Scientist: The surface this nanobody covers on bacterial UDP-N-acetyl-D-glucosamine 6-dehydrogenase is made of strands with neighbouring loops and helices, where hydrophobic side chains lie among charged ones.

The target sequence is: MPEFVVDNTMKLLNEQKKAMNGSKVLLMGVAYKKDIDDMRESPALKVIEHLEKNGAEVIYNDPYVPEFKHNGKEYISVEWEKAIDDADIVLITTDHSCYNYEEMVKRAKIFYDTRNASKDVKNNREKIHKL

The starting nanobody is: EVQLVESGGGLVKPGGSLRLSCAASGFTFSRSSMAWFRQAPGKEREFVSAIFRKGETYYADSVKGRFTISRDNAKNSLYLQMNSLRAEDTAVYYCAATDLGSWSSRFDYWGQGTLVTVSS

Backbone model:
Amino acid sequence: MPEFVVDNTMKLLNEQKKAMNGSKVLLMGVAYKKDIDDMRESPALKVIEHLEKNGAEVIYNDPYVPEFKHNGKEYISVEWEKAIDDADIVLITTDHSCYNYEEMVKRAKIFYDTRNASKDVKNNREKIHKL
Amino acid sequence: EVQLVESGGGLVKPGGSLRLSCAASGFTFSRSSMAWFRQAPGKEREFVSAIFRKGETYYADSVKGRFTISRDNAKNSLYLQMNSLRAEDTAVYYCAATDLGSWSSRFDYWGQGTLVTVSS
Repeated sequence: MPEFVVDNTMKLLNEQKKAMNGSKVLLMGVAYKKDIDDMRESPALKVIEHLEKNGAEVIYNDPYVPEFKHNGKEYISVEWEKAIDDADIVLITTDHSCYNYEEMVKRAKIFYDTRNASKDVKNNREKIHKL
Repeated sequence: EVQLVESGGGLVKPGGSLRLSCAASGFTFSRSSMAWFRQAPGKEREFVSAIFRKGETYYADSVKGRFTISRDNAKNSLYLQMNSLRAEDTAVYYCAATDLGSWSSRFDYWGQGTLVTVSS
């Protein structure tokens, strides 16, 4: 699953003539459960690993996981509203109900939804790419 | 060689202020995101504040409104102004920088830390 998500991310970037290497990925949601130790087994961690292995620059947002440690590296959550205009692709990996999906789809250059989180978005639906 | 050297730690009473500095070398400072983390005795290292290349700032909830992060790209320096200090702010404070690229949540380079003790 994580490799399929990353492969599709690469295809979507390629359709816009952008290589994965050097691309800016805003990853929305990393929570698996509320326990910090469960983050090491979250599918999002594997997605981040594969994105970084392919040279992507990854920023994440998760209001429930303000920071985490993985493979000796420290990661921090950013405010997606400040980051989204610079992102080459917005990738939804956790479908938090608190997210404003309408605004995310409007502002994103590419919007990749792996959770059907955007099911109720009314505008700009042509920009939504699903798993 | 990437080097991050913190200074400005010390002993301060509750309600007091300190300003931490981090001198950076060995990389293009202006193209990197910078952060402060801290580690209290017996606890995991935790995020305090970050400032990204374009000036966006982020704060842990426990320090919002009390701490201010800033950077001076001309001096290759990162700062943390800590006001209204509390006993629970006692920790070793670490300066951190992103590895490669200007767009990352991941912090790979670390300083040696500077001790801040908040005590009556």

Numbering is sequential along each chain, with no antibody scheme. How do the two meet?

Colleague: These structures and outcomes are all computed, so experiments could tell a different story. The binder's CDR3 makes backbone hydrogen bonds with target strand residues E57, V58, E74 and I76. CDR2 covers the area around target V78 and K82, while the framework reaches target E67, E74 and I76. This is our initial working design.

Scientist: What happens with Y58F in CDR2 and S104V, S105N and F107K in CDR3?

Colleague: A large predicted loss. Beforehand, binder Y58 rests on target V78, E79 and K82, and binder S104 only grazes the surface. Binder S105 hydrogen-bonds to the target backbone, and F107 lies against target I76. The edited binder cannot be placed reliably. Disturbing the strand pairing is a plausible cause, but no edit can be singled out.

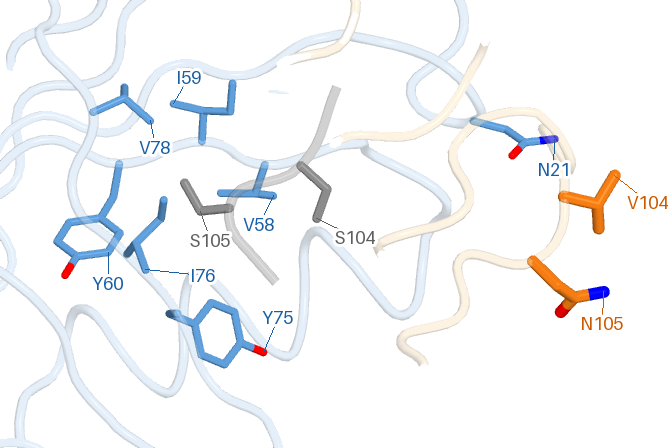
S105N and S104V are overlaid on the earlier pose near target V58, I59, Y60 and I76, with old side chains gray, new ones orange and target residues blue. These views use one predicted model apiece and draw its polar contacts as dashes; a bond that most other predictions lack is treated as absent in the text.

Scientist: And S102N, in CDR3?

Colleague: The prediction is essentially unchanged. Serine just brushes target E57, and asparagine makes no lasting contact, so there seems to be little at stake. We keep the starting sequence.

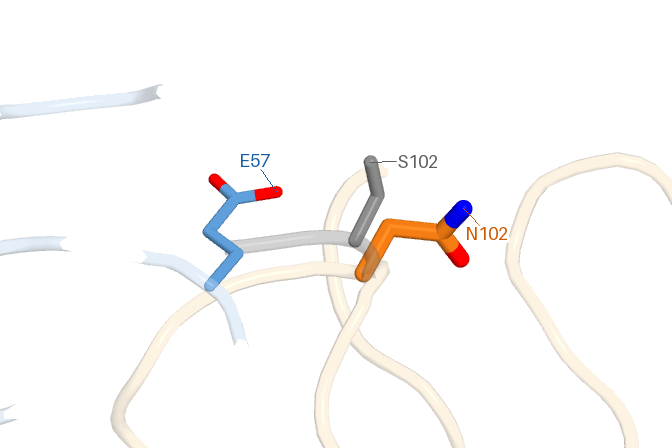
S102N is shown beside target E57.

Scientist: How does D108I, further along CDR3, fare?

Colleague: It gives a predicted loss. The aspartate forms a salt bridge with target K73, which uncharged isoleucine cannot do. The new binding arrangement is uncertain, but this lone edit suggests that the charge pair is useful.

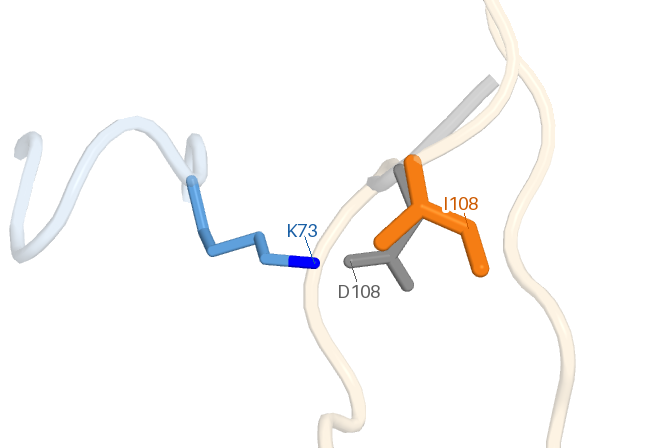
D108I is laid onto the earlier pose beside target K73.

Scientist: What about Y58W with W103I?

Colleague: The predicted loss is large. Binder W103 sits in a pocket formed by target K24, E57, I59, A83, D86 and A87. A smaller, branched isoleucine may fill it poorly. However, this design has no dependable pose, and it also changes the ring lying on target V78, E79 and K82.

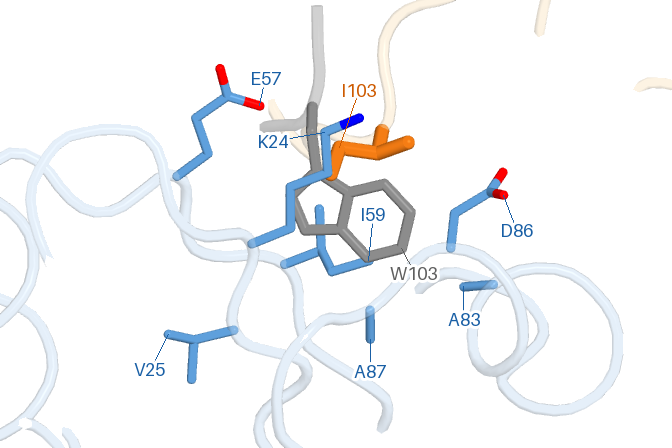
W103I is shown among target K24, E57, I59, A83, D86 and A87.

Scientist: Suppose the edits are E56F, Y58W, S102G and W103F.

Colleague: That brings a large predicted gain and becomes the working design. In CDR2, E56 sits near target D86, a like charge, whereas F56 lies against target V78, K82 and A83. Binder W58 keeps the tyrosine's packing and adds a hydrogen bond to the backbone of target S77.

In CDR3, the G102 backbone bonds to target E57. Binder F103 gives up a hydrogen bond to that residue's backbone but stays in the pocket, reaches target V25 and pairs with the backbone of target V58. Replacing repulsion with hydrophobic contact and improving the backbone fit could both help, though the credit belongs to the set. Since Y58W appears here too, W103I looks the likelier problem in the previous design.

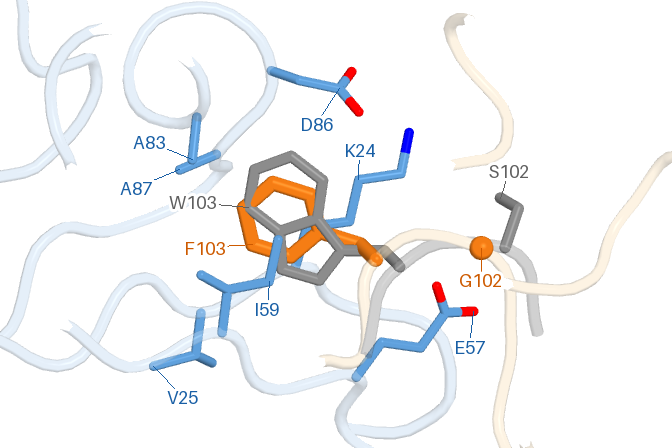
W103F and S102G are shown with target K24, V25, E57, I59 and A83.

Scientist: From there, what does F107I do?

Colleague: It leads to a predicted loss, so F107 stays. The backbone bond to target E74 survives, but the side chain now leans on E74 instead of target I76. The binder shifts, and its F37 and F52 lose contact with target I76 and I59, respectively. The aromatic ring may help seat the binder on this hydrophobic patch.

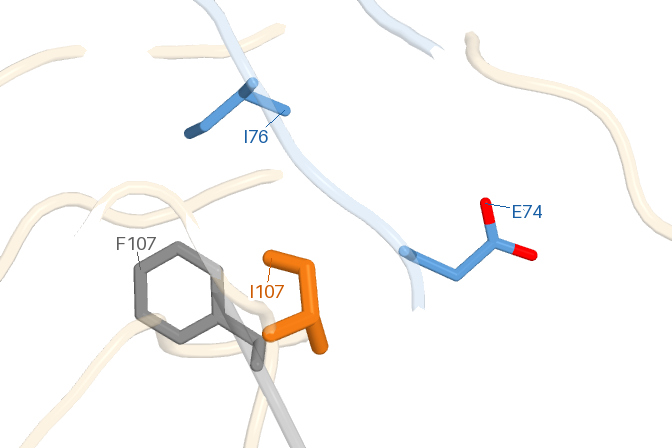
F107I is shown with target E74 and I76.

Scientist: And S104L together with R106S?

Colleague: That pair produces a large predicted loss, with no trustworthy placement. Binder R106 forms a salt bridge with target E52 and lies along target K73 and Y75. Serine has neither its charge nor its reach. Leucine might also crowd the spot where binder S104 skims target V58 and I59.

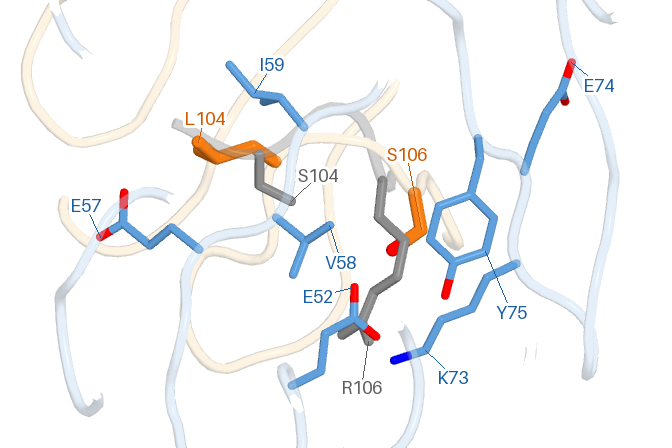
R106S and S104L are shown near target E52, V58, I59, K73 and Y75.

Scientist: What comes of W58H with the CDR3 edit L100I?

Colleague: A predicted gain, and both edits enter the working design. Histidine keeps the bond to the backbone of target S77 and stops packing against target K82, but adds a hydrogen bond to target E79. The backbone of binder T57 now bonds to that lysine. Binder I100 touches target E52, as leucine does. A smaller, polar ring may suit this target loop, although the two edits are not separated.

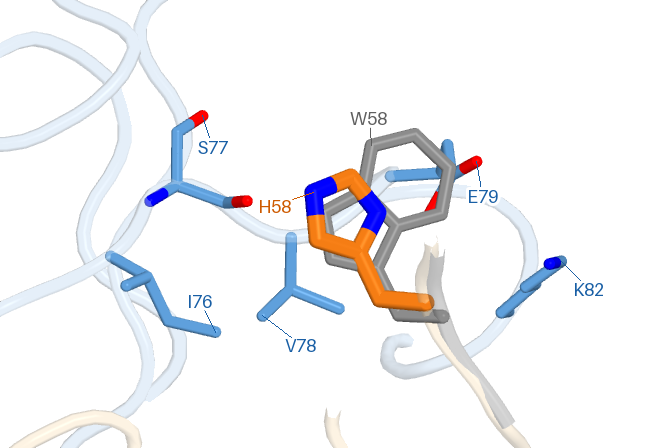
W58H is shown with target S77, V78, E79 and K82.

Scientist: How about T98S, at the base of CDR3?

Colleague: This is a predicted gain, and it is carried forward. Neither threonine nor serine makes a persistent target contact, so direct contacts don't explain it. Elsewhere, binder I100 gains contact with target E57, and binder K54 is no longer near the like charge of target K24. The loop may settle differently.

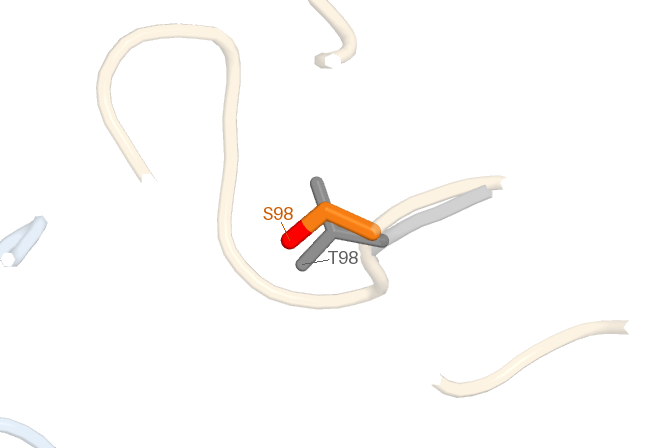
T98S is shown with no target residue close enough to draw.

Scientist: What do I100H and F107T do?

Colleague: They bring a large predicted loss and leave the pose unresolved. In the working design, I100 rests on target E52 and E57, and F107 on target I76. Both replacements are more polar and may pack less well. The F107I result makes losing the phenyl ring a reasonable suspect.

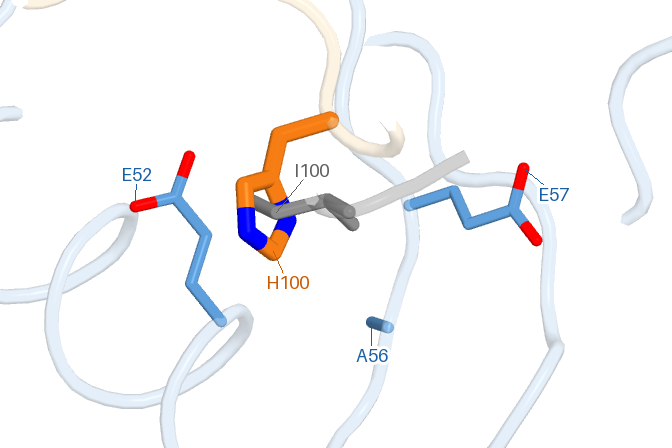
I100H is overlaid on the earlier pose near target E52, A56 and E57.

Scientist: And if I100H comes with R106L?

Colleague: Again the predicted loss is large, without a reliable pose. Leucine is hydrophobic like the arginine's stem, but it cannot form the salt bridge to target E52. Because I100H occurs in both designs, it could also be responsible.

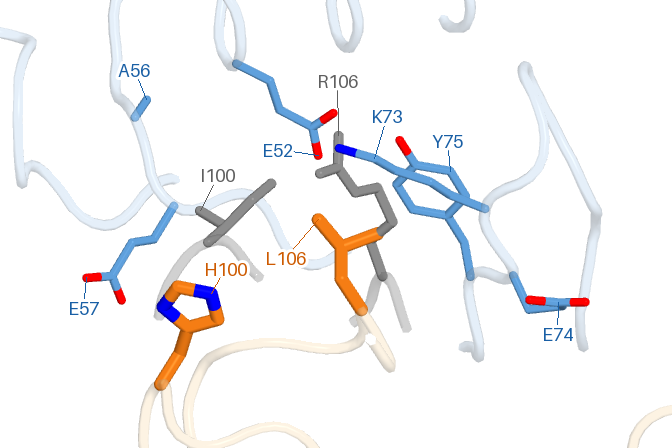
R106L and I100H are shown with target E52, E57, K73 and Y75.

Scientist: What about F56E, H58Y, I100L and S105A?

Colleague: A large predicted loss follows, and the binder's position is unclear. Three edits restore starting residues, removing the ring that covers target I59, V78, K82 and A83 and the histidine that bonds to target E79. S105A removes the hydroxyl that bonds to the backbone of target Y60 and I76. Any of these changes could contribute.

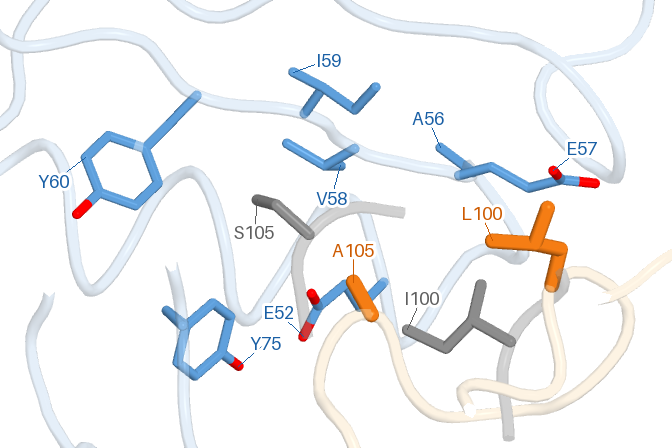
S105A and I100L are laid onto the earlier pose near target E52, E57, V58, I59 and Y60.

Scientist: How does H58D with F103W turn out?

Colleague: It comes out as a large predicted loss. Binder D58 touches target V78 but loses the hydrogen bonds to target S77 and E79, and puts a negative charge beside that glutamate. Binder W103 contacts the same pocket residues as phenylalanine, yet lacks the backbone pairing with target V58. A salt bridge appears between binder K64 and target E79, while one between binder E44 and target K69 disappears. Repulsion and poorer backbone fit are both plausible causes.

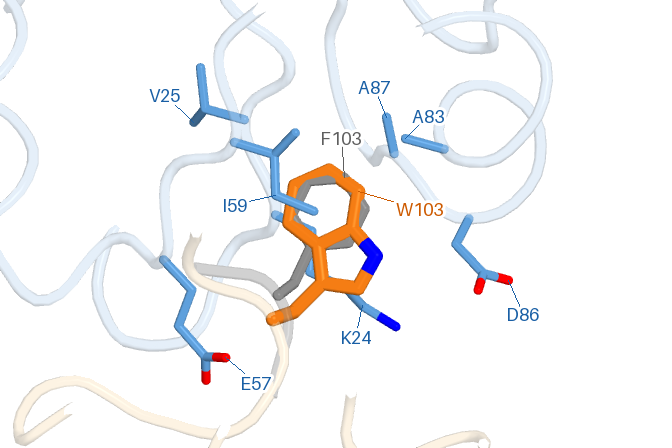
F103W is shown among target K24, V25, E57, I59, A83, D86 and A87.

Scientist: Take F52Y in CDR2, with I100N, R106E and D108Q.

Colleague: That design shows a large predicted loss and has no well-defined pose. R106E reverses the charge facing target E52, and D108Q removes the charge paired with target K73. The other edits add polarity where binder F52 meets target I59 and V78, and where binder I100 meets target E52 and E57. Broken charge pairing probably contributes.

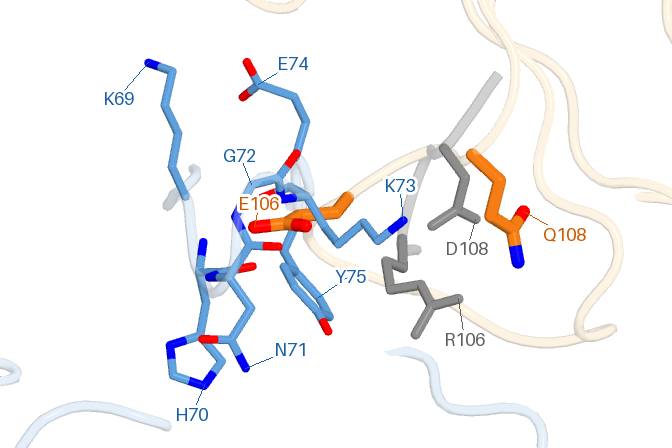
R106E and D108Q are overlaid on the earlier pose near target K69, K73, E74 and Y75.

Scientist: And G102N with D108Q?

Colleague: Here too there is a large predicted loss, with uncertain placement. Glutamine cannot keep the salt bridge to target K73, echoing D108I. Asparagine might disturb the backbone bond from binder G102 to target E57, but it is tolerated in the starting design, so any cost would depend on context.

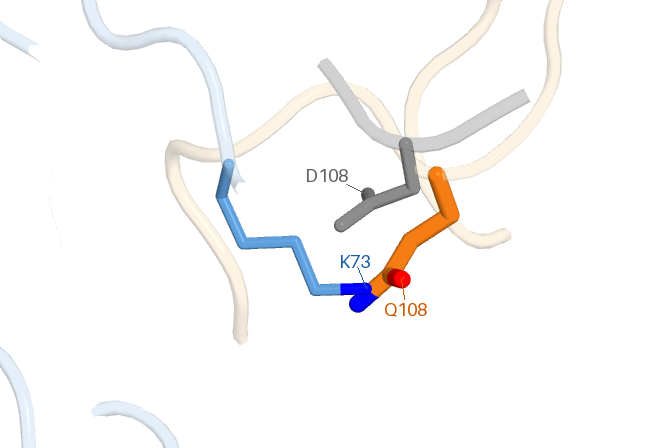
D108Q is laid onto the earlier pose beside target K73.

Scientist: What happens with F52Y, F56Y, H58D and G102N?

Colleague: The result is a large predicted loss, with no credible pose to inspect. Binder F52 and F56 both cover target I59 and V78, where added hydroxyls may be costly to bury. Aspartate again replaces the binder's hydrogen-bond partner for target E79, and the glycine beside target E57 is gone. Their separate effects are unknown.

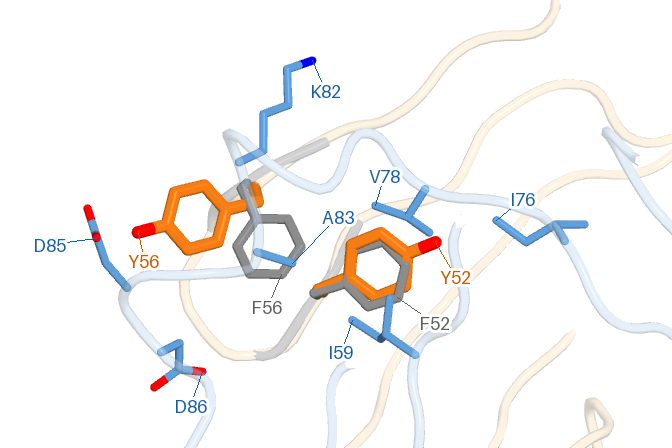
F56Y and F52Y are overlaid on the earlier pose near target I59, I76, V78, K82 and A83.

Scientist: Which design is best overall?

Colleague: The working design carrying E56F, Y58H, T98S, L100I, S102G and W103F. It shows a large predicted gain over the start, and its interface is modelled with confidence.

Its sequence is: EVQLVESGGGLVKPGGSLRLSCAASGFTFSRSSMAWFRQAPGKEREFVSAIFRKGFTHYADSVKGRFTISRDNAKNSLYLQMNSLRAEDTAVYYCAASDIGGFSSRFDYWGQGTLVTVSS

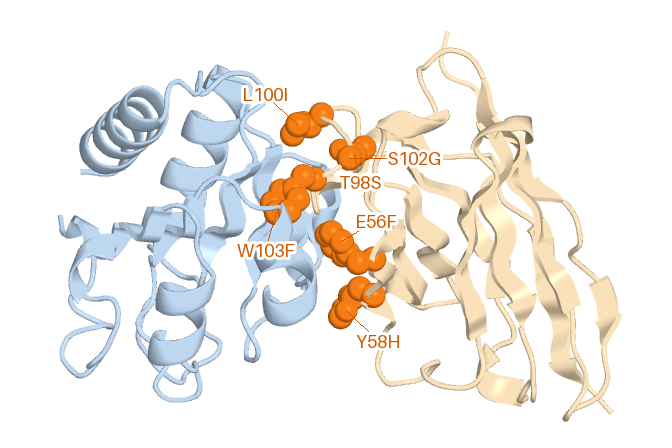
The whole final complex is shown with the target pale blue, the binder pale orange and side chains that differ from the start as orange spheres.

Scientist: So what does this target want from a binder?

Colleague: The predictions favor a CDR3 whose backbone pairs with the target's strands, with glycine at binder position 102, serine at 105 and phenylalanine at 103 filling the pocket by target I59 and A83. They favor phenylalanines at binder 52 and 56 over target I59 and V78, and at binder 107 over target I76. Around that core, binder H58 bonds to target S77 and E79, binder I100 rests on target E52 and E57, and binder R106 and D108 complement target E52 and K73. Serine at binder 98 seems to help indirectly.

They disfavor acidic residues at binder 56 or 58, polar replacements on the hydrophobic patch, and loss of the ring at 107 or the charges at 106 and 108. Single edits support the preferences at 98, 107 and 108, while the rest are inferred from combined edits and modelled contacts.